# Designing a minibinder for a Flavihumibacter response regulator

The target is a LytR/AlgR family response regulator transcription factor from Flavihumibacter.

Target sequence, possibly a single domain: MNTIMQREELLIPFGPGLERVPVPSIQYIESDKRLCKIVTETRSYTIYASIRRFEETLSKGRFLRIHKRYIVSMDFVNFIGKAEIKVAGRVLPVSRKAKEKMQEMFIKYR

Starting binder sequence: EIRNILNSFLMTVANMPKEEAAAEFREFVEEDLSPEEREEVLRQLQQMEYVPHLEAMKEIAAEIIAQ

Predicted complex (target, then binder):
């Protein structure tokens, strides 16, 4: 089956159809009740969706659930502070355990 | 933005039994939408055709808005 290449892409509802969202472009996902906001490099999408389902679906090597309301892409974490992180210019809270797990995914300068 | 949220909801419930879809829609409208968004959802549903559970959802939205 080589006419359809394996892709790291997400199809989400958008307008009357489906929009392809490159998974590497996703910076973070924020939930509010039954809605999820998917923030990418170029725009955001808000859809009816479960953040838990995103956590189950998205690669654990790239994405980490850092809070009940946030999943972040490690590719876009550019600052790890005492109790917060910065993801593409936004400051998000992080628990000690999530911070420790996140740091294990990077090479640390000694 | 509300159109994308509504469309993703419609996809989620399309294959549900009518009673389950109706319960899910009521919770969605009551808990996740502002009064203005509820009005917009009803307007959009009224313009649609061939959507599973459409009539039930229009009735539920109108009922909640009328409260």
């Amino acid at each position: 089956m080589n006419t359809i290449m394996q892709r790291e892409e997400l199809l989400i509802p958008f307008g009357p159809g489906l929009e392809r969202v490159p998974v590497p472009s996703i910076q973070y996902i924020e939930s509010d009740k039954r809605l999820c906001k998917i923030v990418t490099e170029t725009r955001s999408y808000t859809i009816y969706a479960s953040i838990r389902r995103f956590e189950e679906t998205l690669s654990k090597g790239r994405f980490l659930r850092i809070h009940k309301r946030y999943i972040v892409s490690m590719d876009f974490v550019n600052f790890i502070g005492k109790a917060e992180i910065k993801v593409a210019g936004r400051v998000l809270p992080v628990s000690r355990k999530a911070k420790e797990k996140m740091q294990e995914m990077f090479i640390k300068y000694r | 933005e509300i159109r994308n949220i509504l469309n993703s909801f419609l996809m989620t419930v399309a294959n549900m039994p009518k009673e389950e879809a109706a319960a899910e829609f009521r919770e969605f409208v009551e808990e996740d939408l502002s009064p203005e968004e509820r009005e917009e959802v009803l307007r959009q549903l009224q313009q649609m055709e061939y959507v599973p559970h459409l009539e039930a959802m229009k009735e539920i939205a109108a009922e909640i808005i009328a409260q």

Nothing here has been measured in an assay; every structure and every effect on binding is a model's prediction.

## The binder's N-terminus and first helix

Variant 1 changes binder glutamate 1 and phenylalanine 9 to leucine. Glu1, in the terminal loop, hydrogen-bonds to target Thr46, and Phe9, in helix 1, rests against target Tyr48. Do these substitutions favor or disfavor complex formation?

Prediction: Disfavored. The model cannot place this variant reliably, so its contacts are unknown, and either substitution could be responsible. The starting design remains the parent, the design on which the next variant is built.

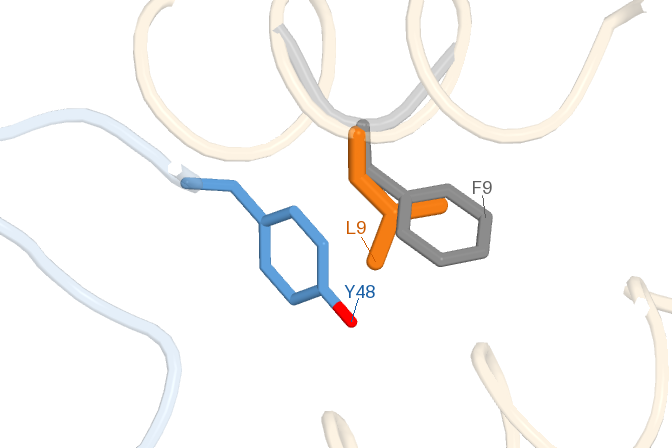
Binder phenylalanine 9 to leucine, with the old side chain in gray, the new one in orange and target Tyr48 in blue. Throughout, dashed lines are the polar contacts of just the one model drawn; the discussion ignores those that don't recur across predictions.

## Around target Arg34 and the Gly15 loop

Variant 2 changes binder glutamate 27 to alanine in helix 2, where the glutamate forms a salt bridge with target Arg34. Does the binder hold onto the target any differently?

Prediction: Yes, it is expected to hold on better, and this variant becomes the parent. Ala27 only grazes Arg34. Binder Glu31 and Asp32 already pair with that arginine in the starting design, so another carboxylate may add more charge repulsion and desolvation cost than attraction. Alanine also suits a helix.

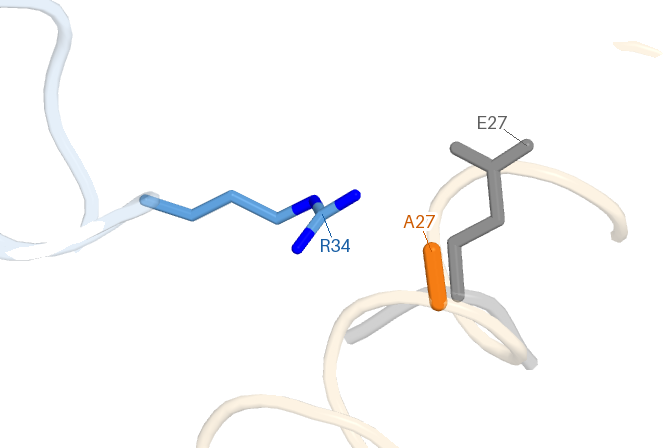
Binder glutamate 27 to alanine, beside target Arg34.

Variant 3 changes binder arginine 3 to lysine in helix 1, where the arginine lies against target Gly15. In which direction does affinity shift?

Prediction: Neither; computed affinity is about the same, and the parent stays. Lys3 keeps the positive charge but finds no lasting contact with the target, which suggests that the arginine's contact contributes little in this parent.

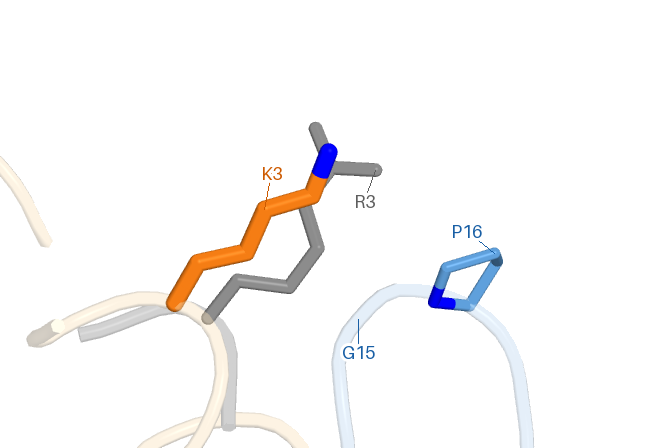
Binder arginine 3 to lysine, near target Gly15 and Pro16.

Variant 4 changes binder phenylalanine 28 to isoleucine in helix 2, where the ring touches target Tyr48. Does this help or hurt?

Prediction: Neither, so Phe28 is retained. Ile28 touches both Tyr48 and Arg34 of the target, while binder Glu24 gains a salt bridge to Arg34 and binder Ala27 settles against it. The added contacts bring no net benefit, but position 28 appears to accept a hydrophobic side chain without a ring.

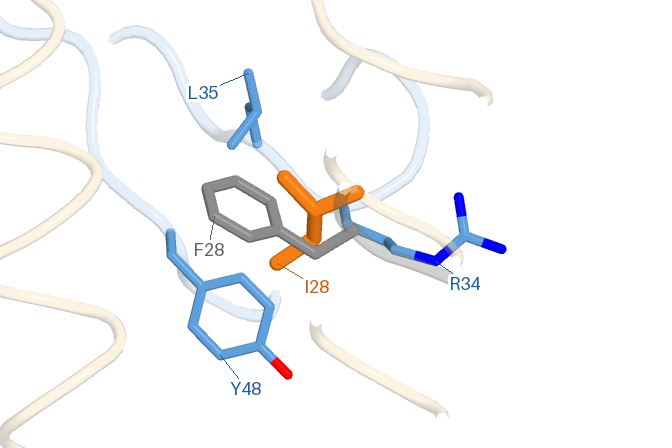
Binder phenylalanine 28 to isoleucine, with target Arg34, Leu35 and Tyr48.

Variant 5 changes binder asparagine 7 to tyrosine and phenylalanine 28 to methionine. Asn7, in helix 1, hydrogen-bonds to the backbone of target Gly15, and Phe28 touches target Tyr48. Does the pair make the binder stick better?

Prediction: Yes, modelled binding improves, and both substitutions are carried forward. Tyr7 trades the hydrogen bond for contact with target Gly15 and Pro16. Met28 stays against Tyr48, and binder Asp32 gains contact with target Leu35. Aromatic rings often lie well over glycine and proline, a plausible source of the gain, although neither substitution is tested alone.

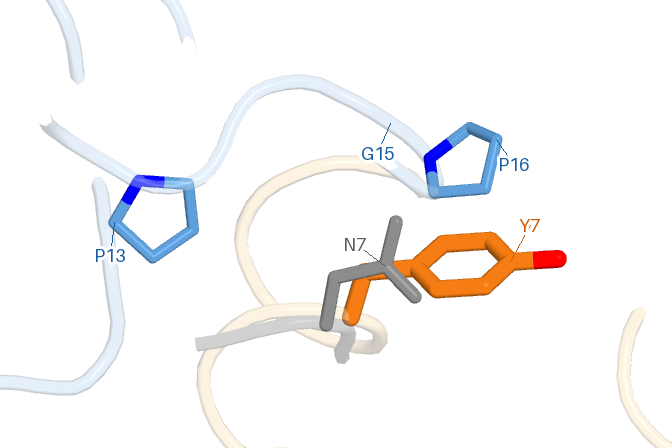
Binder asparagine 7 to tyrosine, with target Pro13, Gly15 and Pro16.

Variant 6 changes binder arginine 3 to lysine in this new parent, where Arg3 touches target Gly15 and Pro16. Would it bind better or worse than the parent?

Prediction: Better, according to the model, and Lys3 is kept. It lies against target Phe14. Binder Asn4 gives up its contact with Phe14 and moves its hydrogen bond from the backbone of target Gly15 to that of Pro13, while binder Glu1 loses its bond to target Thr46. The same substitution is neutral in variant 3, so its value seems to depend on its surroundings, perhaps on binder Tyr7 one helical turn away.

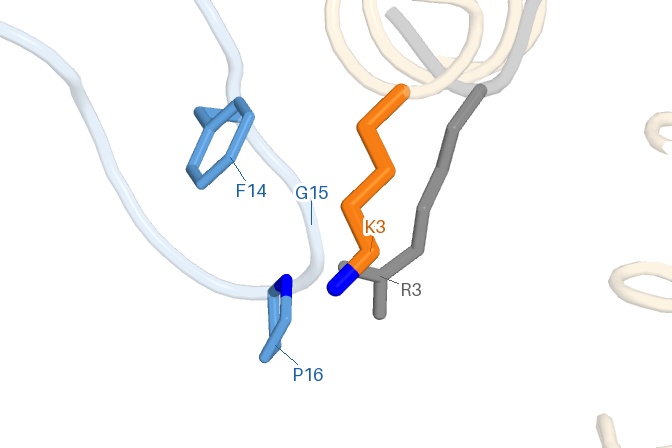
Binder arginine 3 to lysine, with target Phe14, Gly15 and Pro16.

## Along the target strand from Thr46 to Tyr48

Variant 7 changes binder glutamate 1 to serine. In this parent, Glu1 only brushes target Thr46. Is complex formation favored or disfavored?

Prediction: Favored, making this the new parent. Ser1 has just fleeting contact with target Phe14 and Thr46. However, binder Lys3 gains a backbone-to-backbone hydrogen bond with target Gly15, and binder Asn4 gains a hydrogen bond to target Glu19. A small, uncharged side chain at the terminus may let the start of helix 1 sit more snugly.

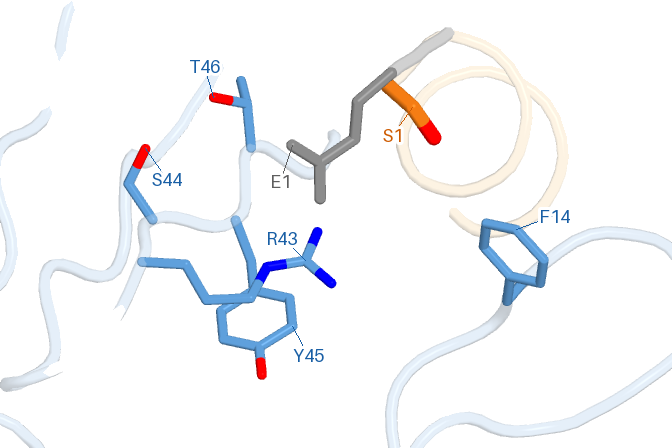
Binder glutamate 1 to serine, with target Phe14 and Arg43 through Thr46.

Variant 8 changes binder serine 8 to tyrosine in helix 1. Ser8 touches target Pro13 and hydrogen-bonds to the backbone of target Tyr48. With tyrosine swapped in, does the binder hold on any differently?

Prediction: Yes, its modelled hold is far weaker, and Ser8 stays. No dependable bound arrangement emerges, so new contacts cannot be described. The serine probably occupies a tight space where a bulky ring can neither fit nor reproduce its hydrogen bond.

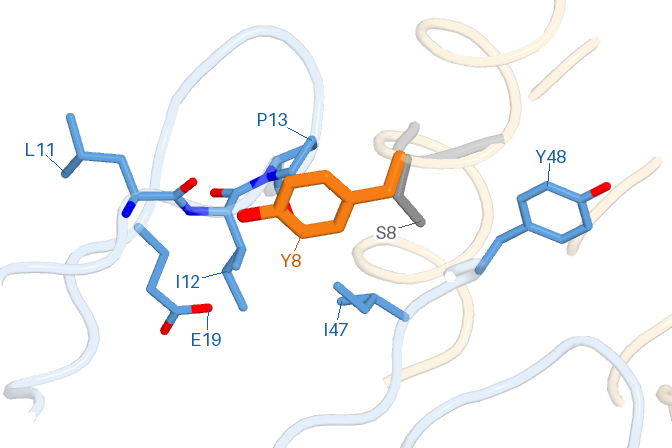
Binder serine 8 to tyrosine, overlaid on the parent's pose, with target residues including Pro13, Ile47 and Tyr48.

Variant 9 changes binder phenylalanine 9 to methionine, replacing a ring that rests against target Tyr48. Which way does affinity move?

Prediction: Downward; computed affinity drops sharply, and the parent is unchanged. Met9 still touches Tyr48, but the backbone hydrogen bond between binder Lys3 and target Gly15 disappears. A flexible chain may be a poor replacement for ring-to-ring contact here, with effects that travel along the helix.

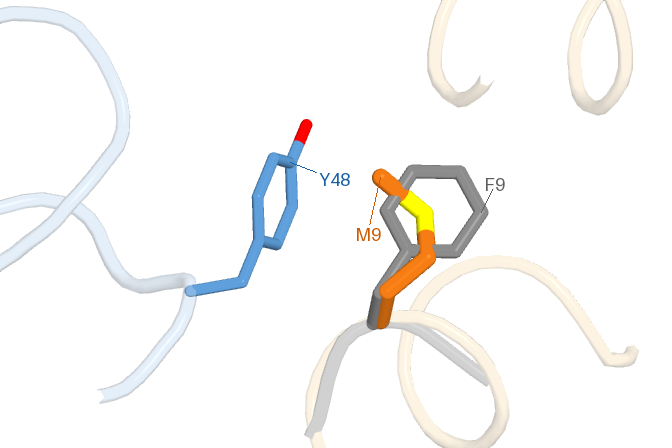
Binder phenylalanine 9 to methionine, beside target Tyr48.

Variant 10 changes binder phenylalanine 9 and aspartate 32 to serine. Phe9 meets target Tyr48. Binder Asp32, in helix 2, nestles against target Lys33, Arg34 and Leu35, forming a salt bridge with Arg34 and a hydrogen bond to its backbone. Do the substitutions help or hurt?

Prediction: They hurt greatly, and neither is kept. Ser9 still reaches Tyr48, while Ser32 retains only the contact with Leu35. Losing the ring and losing the grip on Arg34 could both matter, but this variant cannot separate them.

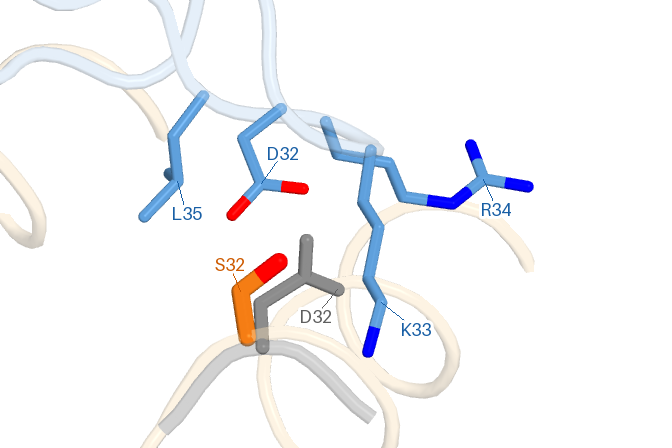
Binder aspartate 32 to serine, with target Asp32, Lys33, Arg34 and Leu35.

Variant 11 changes binder phenylalanine 9 to alanine, again at the contact with target Tyr48. Does this make the binder stick better?

Prediction: No, binding is expected to worsen, so Phe9 stays. Ala9 remains in touch with Tyr48 but offers much less surface, consistent with a preference for the aromatic ring. Size alone cannot be the explanation, since the larger methionine suffers the greater setback.

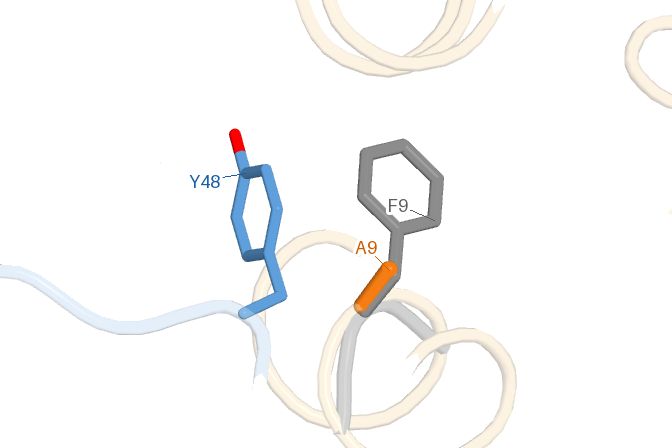
Binder phenylalanine 9 to alanine, beside target Tyr48.

## Around target Pro13, Glu19 and the Arg34 loop

Variant 12 changes binder lysine 3 to glutamine. Lys3 touches target Phe14 and Gly15, and its backbone hydrogen-bonds to that of Gly15. Would this variant bind better or worse than the parent?

Prediction: Neither; modelled binding is about the same, and Lys3 remains. Gln3 preserves the Phe14 contact and the backbone pairing, and adds a hydrogen bond to the Gly15 backbone. A positive charge therefore seems unnecessary here.

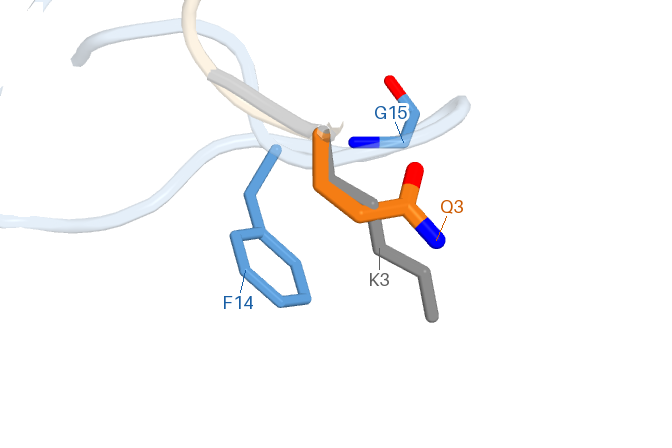
Binder lysine 3 to glutamine, with target Phe14 and Gly15.

Variant 13 changes binder methionine 11 to glutamine in helix 1, where the methionine leans on target Pro13. Does this favor or disfavor complex formation?

Prediction: Neither; formation is essentially unaffected, and the parent keeps Met11. Gln11 makes only glancing contact with Pro13, suggesting that close hydrophobic packing at this position contributes little.

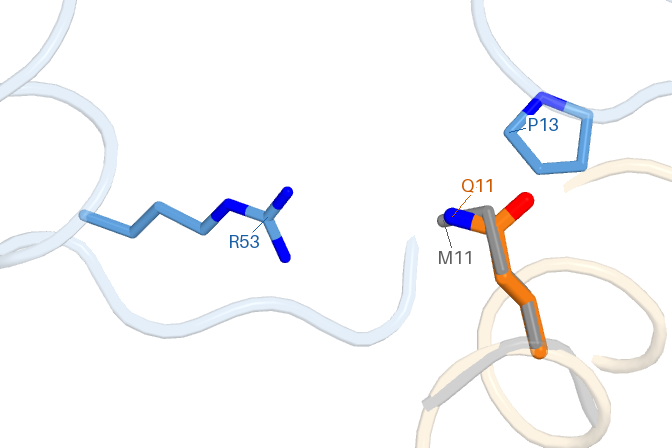
Binder methionine 11 to glutamine, with target Pro13 and Arg53.

Variant 14 changes binder asparagine 4 to serine in helix 1. Asn4 hydrogen-bonds to target Glu19 and to the backbone of target Pro13. Does the binder hold on any differently after the swap?

Prediction: Yes, its predicted hold weakens, and Asn4 stays. Ser4 keeps the bond to Pro13 but loses the one to Glu19. Its short hydroxyl side chain probably cannot bridge both partners as the amide does.

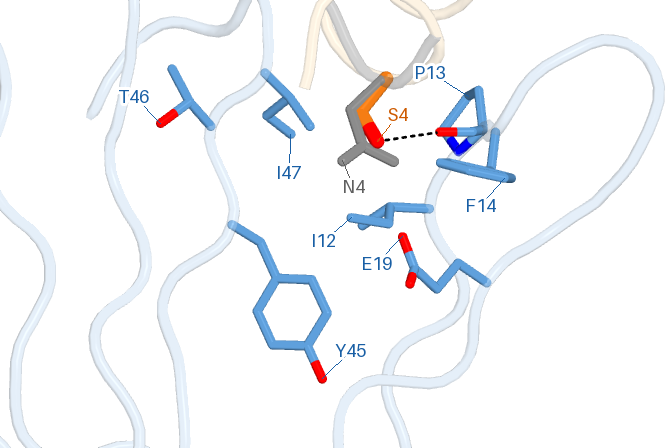
Binder asparagine 4 to serine, with target residues including Pro13, Phe14 and Glu19.

Variant 15 changes binder serine 8 to phenylalanine and aspartate 32 to glutamine. Ser8 touches target Pro13 and bonds to the target's Tyr48 backbone. Binder Asp32 lies along target Lys33 to Leu35, holding Arg34 by a salt bridge and a hydrogen bond. In which direction does affinity shift?

Prediction: Downward; expected affinity falls steeply, and the parent stands. Phe8 touches target Met1, Thr3, Ile12, Pro13, Ile47 and Tyr48 but lacks the serine's hydrogen bond. Gln32 still lies along the same stretch and bonds to the backbones of target Asp32 and Arg34, yet the salt bridge is gone. Binder Glu31 also loses its backbone hydrogen bond to target Lys33. Wider contact apparently cannot replace these polar interactions, though each substitution's share is unknown.

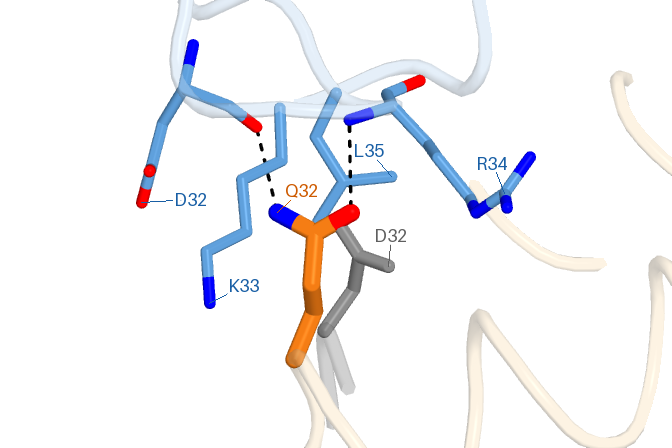
Binder aspartate 32 to glutamine, with target Asp32, Lys33, Arg34 and Leu35.

Variant 16 changes binder asparagine 4 to threonine, replacing the amide that links target Glu19 and the target's Pro13 backbone. Does this help or hurt?

Prediction: It hurts, and the parent is retained. Thr4 instead touches target Phe14 and bonds to the backbone of target Thr46, while binder Lys3 loses its backbone bond to target Gly15. Like serine, threonine appears too short to make the bridge.

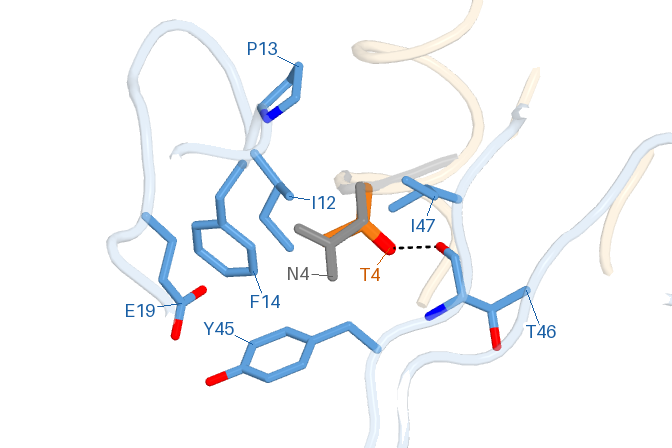
Binder asparagine 4 to threonine, with target residues including Pro13, Phe14, Glu19 and Thr46.

## The whole interface

Variant 7 is the best design overall, with a confidently modelled interface and far better predicted binding than the start. It carries glutamate 1 to serine, arginine 3 to lysine, asparagine 7 to tyrosine, glutamate 27 to alanine and phenylalanine 28 to methionine.

Final binder sequence: SIKNILYSFLMTVANMPKEEAAAEFRAMVEEDLSPEEREEVLRQLQQMEYVPHLEAMKEIAAEIIAQ

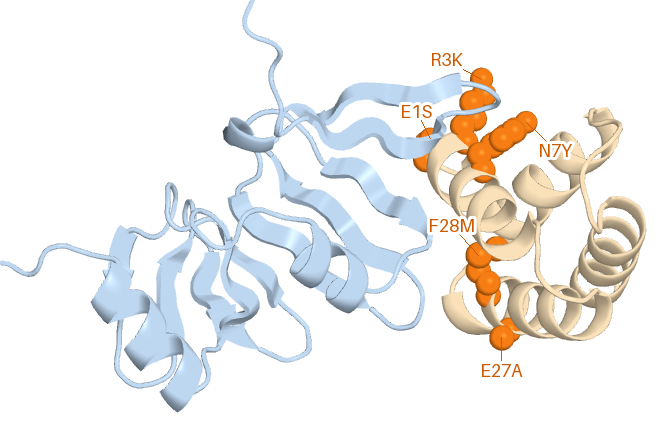
The final complex, with the target in pale blue, the binder in pale orange and side chains that differ from the start as orange spheres.

On binder helix 1, the predictions favor an asparagine at position 4 to bridge target Pro13 and Glu19, a small hydroxyl side chain at 8 to meet the target's Tyr48 backbone, and an aromatic ring at 9 against that tyrosine. Binder Tyr7, over target Gly15 and Pro16, is favored in combination with Met28.

On helix 2, they favor alanine over glutamate at 27, with binder Glu31 and Asp32 left to pair with target Arg34. The case for Asp32 rests on double substitutions, and Glu31 is untested. Elsewhere on the binder, serine is preferred to glutamate at 1, positions 3 and 11 tolerate glutamine, and 28 accepts several hydrophobic side chains.

The predictions argue against bulky rings at binder position 8, nonaromatic side chains at 9, short hydroxyl side chains at 4 and, more tentatively, removing the negative charge at 32.